The target was a translation elongation factor-like protein from Chloroflexota, and the sequence used may represent a single domain of it.

Target sequence: MSEVEIGKVTDFFAKPVVAGIQLSSALRIGDKIHVKGNSTDMELTVKSMQIERVSVTEGKPGDIVGVEVPDRVRRGDKVYRITEGP

Its site combined strand and loop residues. Phe12, Val17 and Pro70 offered nonpolar surface among acidic side chains (Glu43, Glu68, Asp71) and basic ones (Lys15, Lys32, Arg72, Arg74). The binder was a nanobody of 120 residues, numbered here sequentially along the chain, as is the target, and not by an antibody convention.

Starting nanobody: QVQLVESGGGLVQAGGSLRLSCAASGSIRDIVLMGWYRQAPGKQREVVATSREGGTLYYADSVKGRFTISRDNDKNTVDLQMNNLKPEDTADYYCRALPARSEYDGDGYWGQGTQVTVSS

In silico complex, binder last:
């Protein structure tokens, strides 16, 4: 298992429990991600992603994407993609 | 002002089962998420399972297929059925509730915790 930083949390919306993530690398539906910060340590599989309220299957570097998260995350939390090694 | 009260923790042999229960009281309107976290000694608190408004469920990969979260909106409870327990499940388990009005600085509500110990 390896982790590569692919973005950071810029916003959290309590209803419907969604994080705004500014991407520095591509992110796709089905990717596993790890959100880490001072009070945050959670892993999830990306099941849905939105850009400006439009559902998308991929986010690109520079995009701000909305992603459902298991609970509150905080601004500045780092987001990593989890990949299996060769 | 919300109070969360956990019950059901204890000592159990590996392979066994426990059911944790959490009851919410107080100003419980607008709770959009309830769930369970755990913290083992020397580790950061981690999410185990959460249930969102509308019934969407989350499970940590380490507990999928073994743990089941259920929420009763009439009783304002959230339960965690834990089956096939392993020594690595040993931790303090905390009930968690998140209100809709949670701001960037708001943390929501936590219970006092209930200890689960799984012996080999």
């Amino acid at each position: 298992m390896s982790e590569v930083e692919i973005g950071k949390v810029t916003d959290f919306f309590a209803k419907p429990v969604v994080a705004g993530i500014q991407l520095s690398s591509a992110l796709r539906i089905g990717d596993k991600i790890h959100v880490k910060g001072n009070s945050t340590d959670m892993e999830l599989t990306v099941k849905s992603m939105q850009i400006e309220r439009v559902s998308v299957t991929e986010g690109k570097p520079g995009d701000i994407v909305g992603v459902e998260v298991p609970d509150r995350v905080r601004r500045g939390d780092k987001v990593y993609r989890i990949t299996e090694g060769p | 002002q919300v109070q969360l009260v956990e019950s059901g923790g204890g000592l159990v042999q590996a392979g066994g089962s426990l059911r944790l229960s959490c009851a919410a009281s107080g100003s419980i309107r607008d709770i959009v998420l309830m769930g369970w976290y755990r913290q083992a000694p020397g580790k950061q608190r981690e999410v185990v399972a959460t249930s969102r408004e509308g019934g969407t469920l989350y499970y940590a990969d380490s507990v999928k297929g073994r743990f089941t979260i259920s929420r009763d909106n009439d009783k304002n409870t959230v339960d965690l059925q834990m089956n096939n327990l392993k020594p690595e499940d040993t931790a303090d388990y905390y009930c968690r509730a998140l209100p809709a009005r949670s701001e960037y600085d708001g943390d929501g509500y936590w219970g006092q915790g209930t200890q689960v110990t799984v012996s080999s």

All structures and binding effects described here were predicted by computation, and none was measured. At the start, the nanobody's Leu33, Tyr37 and Arg96 gathered around target Asp71, its CDR2 loop lay against target Glu68 and Pro70, and its CDR3 loop reached target Phe12, Arg72 and Arg74. Each mutant was built from, and compared with, the best nanobody so far, called the working design.

The first mutant changed valine 32 to tyrosine in CDR1 and leucine 98 to aspartate in CDR3, and the calculation strongly disfavored it. Val32 had only grazed target Ala14 and Val17, while Leu98 had rested on target Phe12. The mutant could not be placed reliably on the target. A bulky ring at 32 or a charge facing the phenylalanine could each have been responsible.

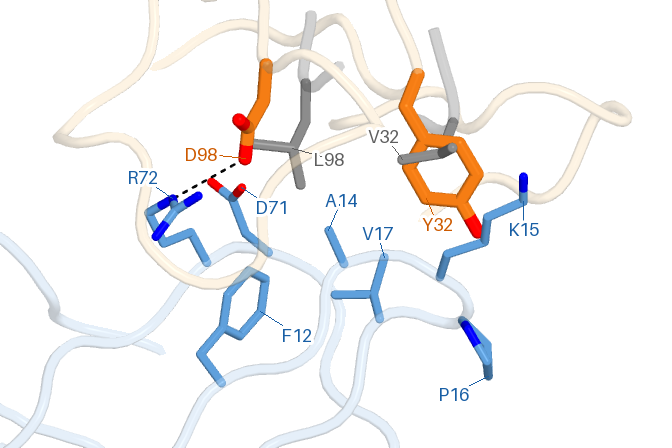
Valine 32 to tyrosine and leucine 98 to aspartate near target Phe12, Ala14 and Val17, with old side chains in gray, new ones in orange and target residues in blue. Each close-up shows one of several predicted models, with close polar atoms joined by dashes; the text follows the consensus of the predictions, so the two can differ.

Valine 32 to isoleucine, together with aspartate 107 to threonine in CDR3, was disfavored. Ile32 made firmer contact with target Ala14 than valine had, but Thr107 merely brushed target Arg74, with which the aspartate had formed a salt bridge. The lost charge pair may have outweighed the added packing, although the two effects were not separated.

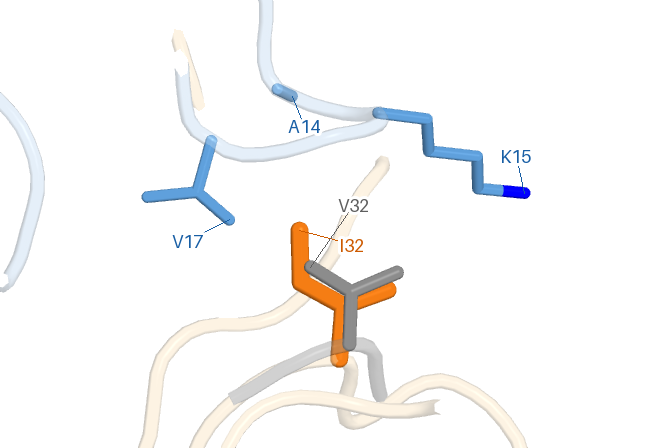
Valine 32 to isoleucine beside target Ala14, Lys15 and Val17.

Leucine 98 to histidine, made alone, was strongly disfavored by the calculation. The leucine's packing against target Phe12 gave way to a complex with no dependable arrangement. This suggested that a flexible aliphatic side chain suited the spot better than a flat, polar ring.

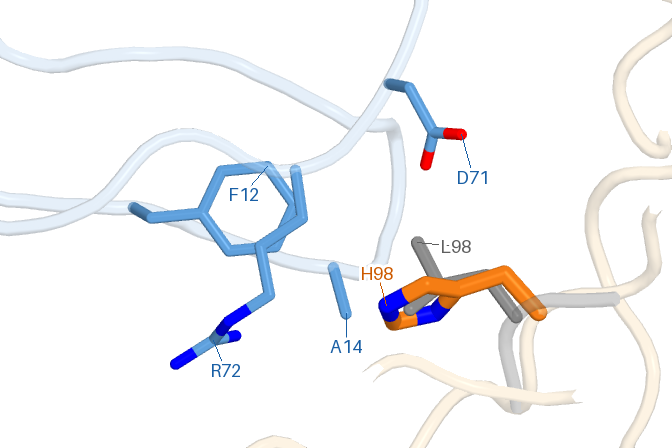
Leucine 98 to histidine with target Phe12, Ala14, Asp71 and Arg72.

The calculation also strongly disfavored valine 32 to methionine, for which no credible binding geometry emerged. Valine's contact with target Ala14 and Val17 had been light, yet another nonpolar residue could not replace it. Its compact, branched shape probably mattered, either in fitting the available space or in holding CDR1 in position.

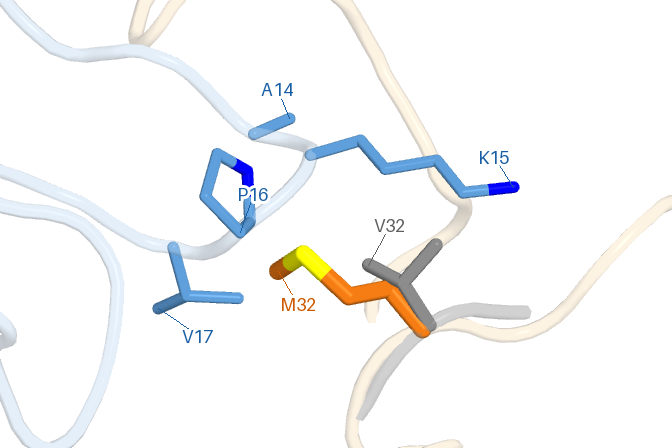
Valine 32 to methionine, superimposed on the working design's pose, near target Ala14, Lys15, Pro16 and Val17.

Threonine 50 to serine in CDR2, paired with glycine 106 to aspartate in CDR3, was neutral in the calculation. Serine retained a hydroxyl and with it the hydrogen bond to the backbone of target Pro70. Asp106 kept glycine's backbone hydrogen bond to target Arg72, lost the one to Arg74, and formed no salt bridge with either. The starting nanobody remained the working design.

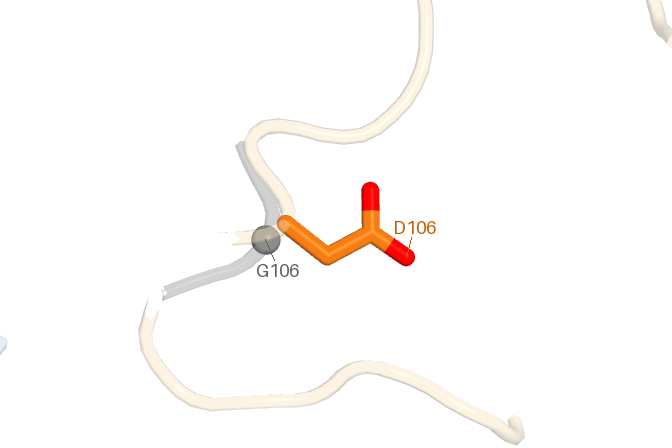
Glycine 106 to aspartate, with no target residue close enough to be drawn.

Tyrosine 104 to lysine, in CDR3, was favored by the calculation, and this mutant became the working design. The tyrosine had lain against target Arg75 and hydrogen-bonded through its backbone to target Arg74, whereas the lysine had no persistent partner. These contacts did not account for the predicted gain, which may have come from CDR3 settling differently.

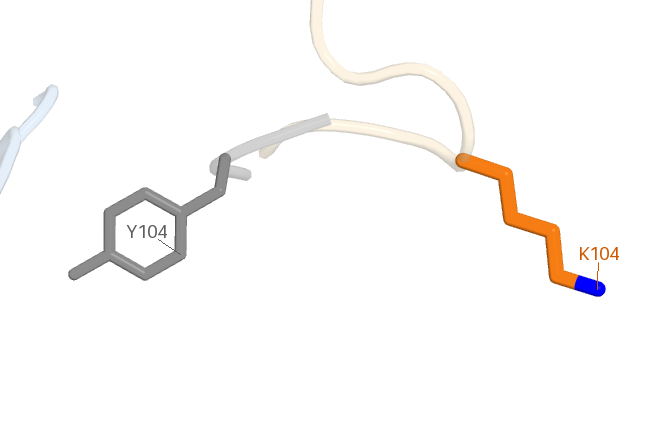
Tyrosine 104 to lysine, with the old binder superimposed on the new pose and no target residue close enough to be drawn.

The calculation was indifferent to tyrosine 58 to phenylalanine in CDR2 combined with glycine 106 to alanine, and neither was kept. Without the hydroxyl, residue 58 lost its hydrogen bond to the backbone of target Glu43 and its packing on that residue, but the ring still covered target Leu44 and Pro70. Ala106 preserved the backbone hydrogen bond to target Arg72. The ring therefore appeared more important than its hydroxyl.

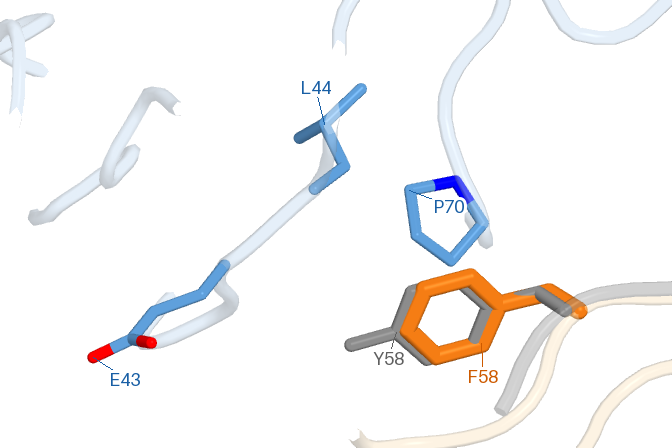
Tyrosine 58 to phenylalanine beside target Glu43, Leu44 and Pro70.

Arginine 52 to methionine in CDR2, with aspartate 107 to asparagine, was strongly disfavored. Arg52 had formed a salt bridge with target Glu68 and hydrogen bonds to the backbone of target Pro16, Val17 and Val69. Methionine offered only nonpolar contact with target Val17 and Pro70, while Asn107 reduced the salt bridge with target Arg74 to a hydrogen bond. The nanobody's Asp30 gained a salt bridge to target Lys15, and its Leu98 reached target Arg72, but these evidently did not compensate. The cost could not be assigned to either mutation.

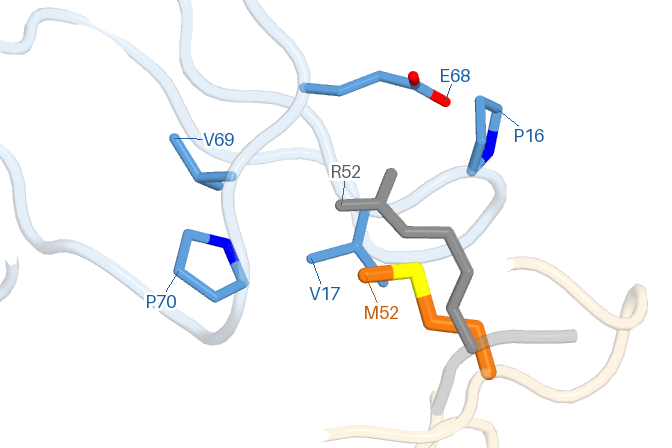
Arginine 52 to methionine among target Pro16, Val17, Glu68, Val69 and Pro70.

A mutant carrying leucine 33 to phenylalanine in CDR1 and tyrosine 58 to serine was strongly disfavored by the calculation. Leu33 had packed against target Asp71, and Tyr58 against target Glu43, Leu44 and Pro70. The new complex had no well-defined structure. Phenylalanine may have crowded the aspartate, and serine would have been too small to cover the surface beneath the former ring.

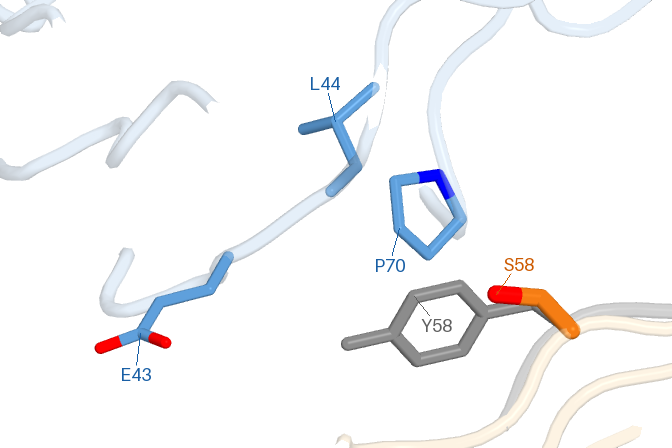
Tyrosine 58 to serine, superimposed on the working design's pose, with target Glu43, Leu44 and Pro70.

Changing valine 32 to glycine and leucine 33 to asparagine was likewise strongly disfavored, and left the nanobody's position uncertain. In the working design these neighbors rested on target Lys15 and Asp71, respectively. Removing one side chain and making the other polar probably stripped CDR1 of its packing surface, and glycine may also have loosened the loop.

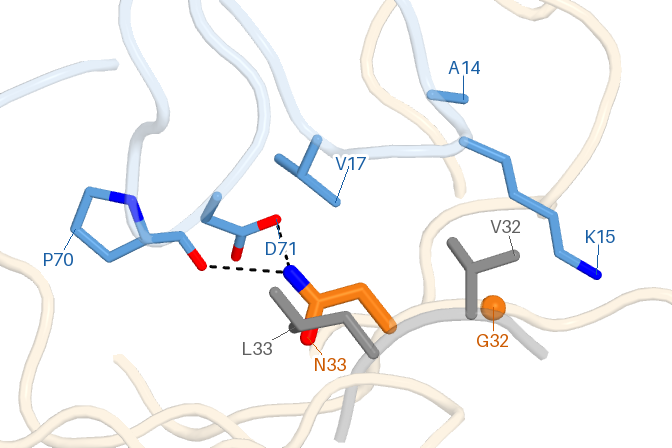
Valine 32 to glycine and leucine 33 to asparagine near target Lys15, Val17, Pro70 and Asp71.

The calculation strongly disfavored threonine 50 to aspartate together with serine 102 to histidine in CDR3. Thr50 had been hydrogen-bonded to the backbone of target Pro70, while Ser102 by now only skimmed target Arg72. No trustworthy complex was obtained. Unlike threonine or serine, a charged aspartate cannot donate a hydrogen bond to a backbone carbonyl, which offered one explanation, though the larger histidine could also have contributed.

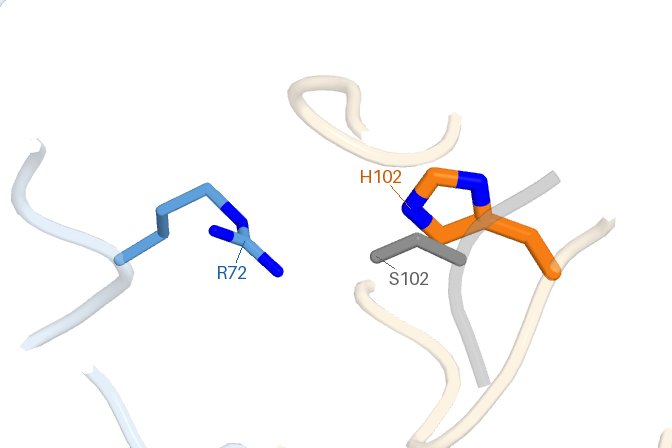
Serine 102 to histidine, superimposed on the working design's pose, near target Arg72.

Arginine 52 to phenylalanine with tyrosine 58 to aspartate was strongly disfavored as well, and gave no settled binding mode. Phenylalanine could supply neither the arginine's backbone hydrogen bonds nor its salt bridge to target Glu68. Aspartate would have removed the ring from target Leu44 and Pro70 and brought a negative charge near target Glu43. Either change might have unseated CDR2.

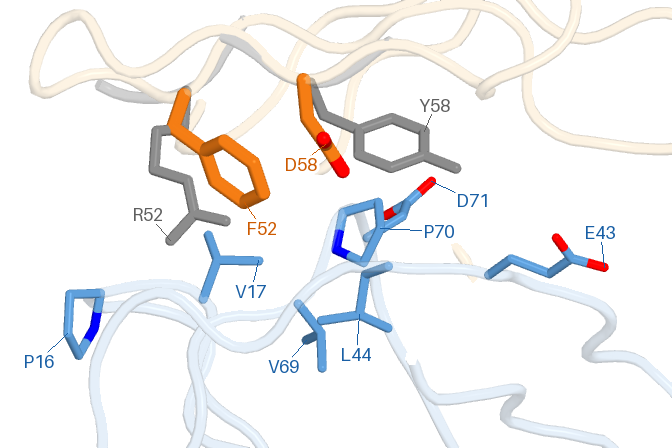
Arginine 52 to phenylalanine and tyrosine 58 to aspartate, superimposed on the working design's pose, near target Val17, Glu43, Leu44 and Pro70.

Proline 99 to serine and serine 102 to asparagine, both in CDR3, were together neither favored nor disfavored, and were not retained. Residue 99 lost its faint contact with target Ala14, Asn102 made a backbone hydrogen bond to target Arg72, and the nanobody's Val32 came to rest on target Val17. This stretch of the loop seemed to tolerate small polar replacements.

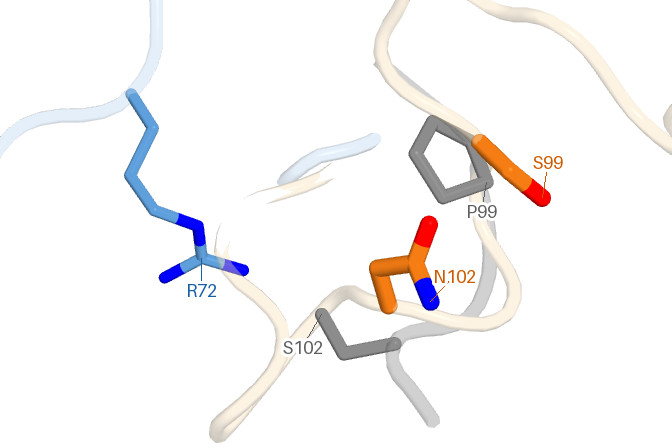
Proline 99 to serine and serine 102 to asparagine, with target Arg72.

Arginine 52 to leucine, accompanied by glycine 106 to leucine, was disfavored by the calculation. Leu52 exchanged the arginine's polar bonds for packing on target Val17 and Glu68, and the nanobody's Thr56 picked up a hydrogen bond to that glutamate. Its Val32 and Thr50 also gained packing on target Val17 and Pro70, respectively. Leu106, however, lost the backbone hydrogen bond to target Arg72 that glycine, alanine and aspartate had all maintained.

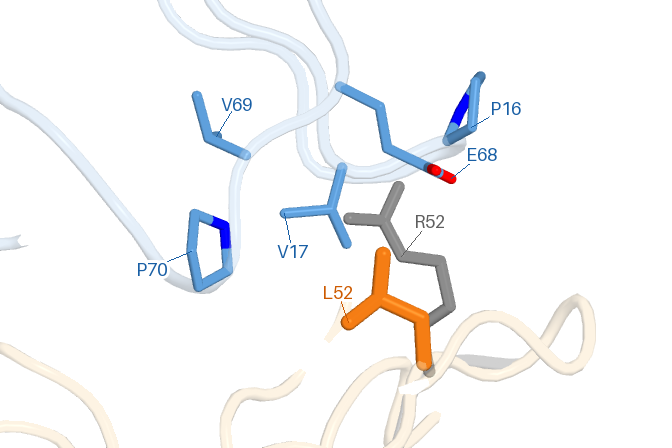
Arginine 52 to leucine among target Pro16, Val17, Glu68, Val69 and Pro70.

The combination of arginine 96 to serine and leucine 98 to tyrosine, in CDR3, was strongly disfavored and could not be positioned with confidence. Serine lacked the length and charge for the salt bridge that Arg96 had made with target Asp71. Tyrosine put a larger, more polar group where leucine had met target Phe12. Both changes were plausible causes.

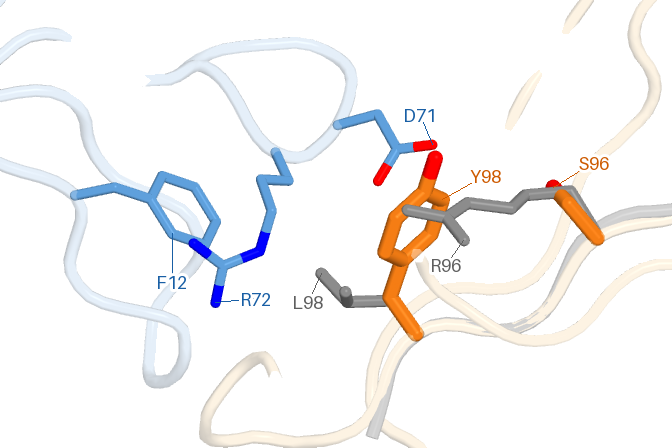
Arginine 96 to serine and leucine 98 to tyrosine, superimposed on the working design's pose, near target Phe12, Asp71 and Arg72.

Arginine 52 to leucine on its own was neutral in the calculation, so the working design stood. Leucine packed on target Val17, Glu68 and Pro70, while the nanobody's Val32 closed in on target Ala14 and Val17, and its Thr50 on target Pro70. The added packing apparently balanced the lost salt bridge and hydrogen bonds. This pointed to Leu106 as the liability in the earlier pair.

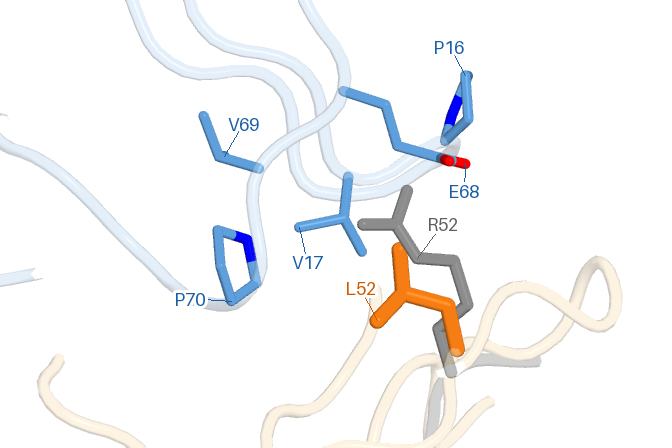
Arginine 52 to leucine as a single mutation, with target Val17, Glu68 and Pro70.

The calculation favored leucine 57 to isoleucine in CDR2 together with tyrosine 58 to phenylalanine, and both entered the working design. Leu57 had made no lasting contact, whereas Ile57 just reached target Lys47. Phe58 again gave up target Glu43 while staying on Leu44 and Pro70. Elsewhere, the nanobody's Leu98 gained contact with target Arg72, and its Asp61 no longer sat close to the like-charged target Glu43. Since Phe58 had earlier been part of a neutral mutant, Ile57 may have made the difference, but neither was tested alone.

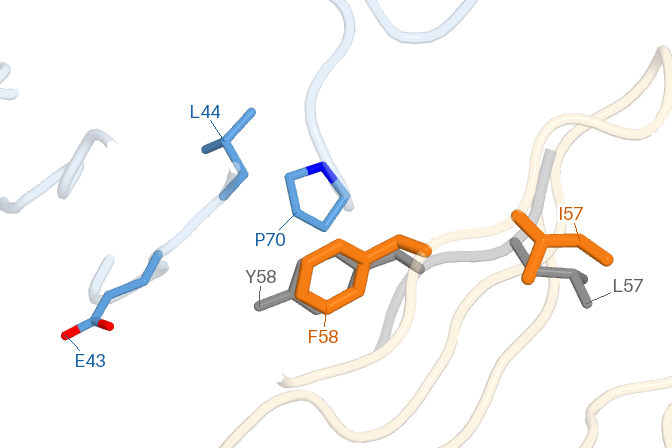
Leucine 57 to isoleucine and tyrosine 58 to phenylalanine near target Glu43, Leu44 and Pro70.

Arginine 52 to leucine, this time with proline 99 to valine, was favored by the calculation, and both mutations were carried forward. In the preceding design Arg52 had kept its hydrogen bonds to the target backbone but no longer paired with target Glu68, so it may have been cheaper to replace. Leu52 packed on target Val17 and Glu68, the nanobody's Val32 joined it on Val17, and its Thr56 hydrogen-bonded to Glu68. Val99 had no steady contact, and any contribution from it was probably through loop shape. The predicted gain came despite the loss of the nanobody's Asp107 salt bridge to target Arg74 and its Leu98 contact with target Arg72.

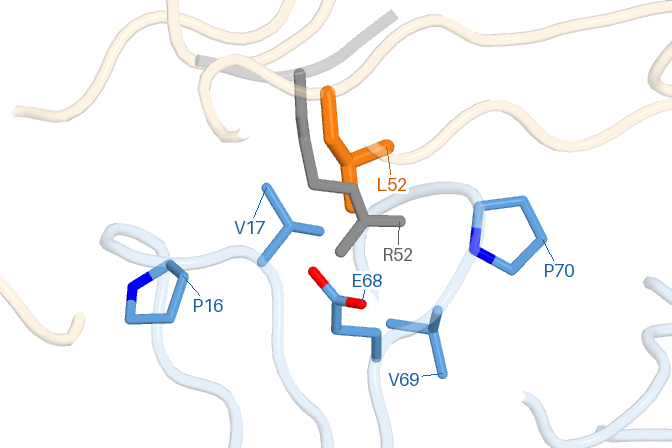
Arginine 52 to leucine beside target Pro16, Val17, Glu68, Val69 and Pro70.

Valine 32 to proline with serine 102 to methionine was strongly disfavored by the calculation. Pro32 met target Ala14 instead of Lys15 and Val17, and residue 102 traded a marginal contact with target Ala14 for one with Arg72. The nanobody's Arg96 gained packing on target Asp71, but its Glu103 lost a backbone hydrogen bond with target Ala14, and its Lys104 left target Phe13, on which it had come to rest. The pair thus appeared to disturb both CDR1 and CDR3.

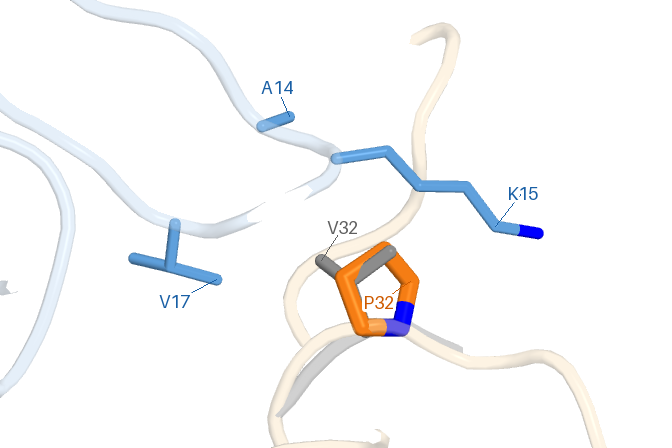
Valine 32 to proline near target Ala14, Lys15 and Val17.

The best design overall therefore carried arginine 52 to leucine, leucine 57 to isoleucine, tyrosine 58 to phenylalanine, proline 99 to valine and tyrosine 104 to lysine. The calculation strongly favored it over the starting nanobody and modelled its interface with confidence.

Final nanobody: QVQLVESGGGLVQAGGSLRLSCAASGSIRDIVLMGWYRQAPGKQREVVATSLEGGTIFYADSVKGRFTISRDNDKNTVDLQMNNLKPEDTADYYCRALVARSEKDGDGYWGQGTQVTVSS

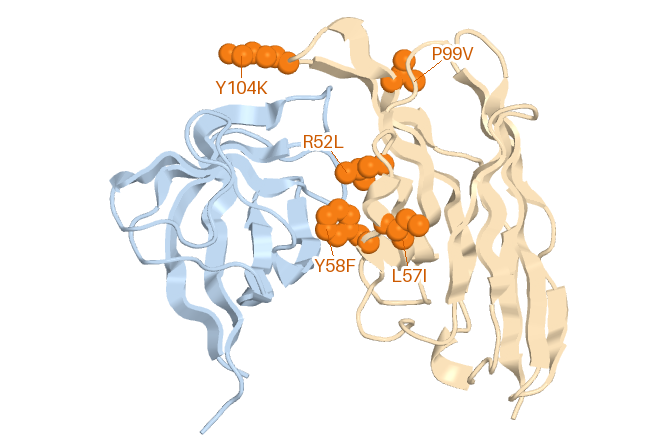
The whole final complex, with the target in pale blue, the nanobody in pale orange and the side chains that differ from the start as orange spheres.

Taken together, the predictions favored a binder that covered the target's nonpolar patches with closely fitting side chains. These were valine at 32 against target Lys15 and Val17, leucine at 33 against Val17 and Asp71, leucine at 98 against Phe12, and an aromatic ring at 58 over Leu44 and Pro70. Leucine served at 52 at least as well as arginine when accompanied by Ile57, Phe58 and Val99. Around this packing, the favored design kept a small hydroxyl side chain at 50 for the backbone of target Pro70, Tyr37 and Arg96 for target Asp71, Thr56 for target Glu68, and Asp61 for target Lys32. Its CDR3 ran along target Phe13 to Lys15, with Lys104 on the phenylalanine, and paired Asp105 with target Arg72.

The clearest changes to avoid were methionine at 32 and histidine at 98, each strongly disfavored alone, and every other mutant at those positions was disfavored too. Evidence from paired mutations also argued, less directly, against replacing Leu33 or Arg96, removing the ring at 58, introducing an acid at 50, or placing a bulky leucine at 106.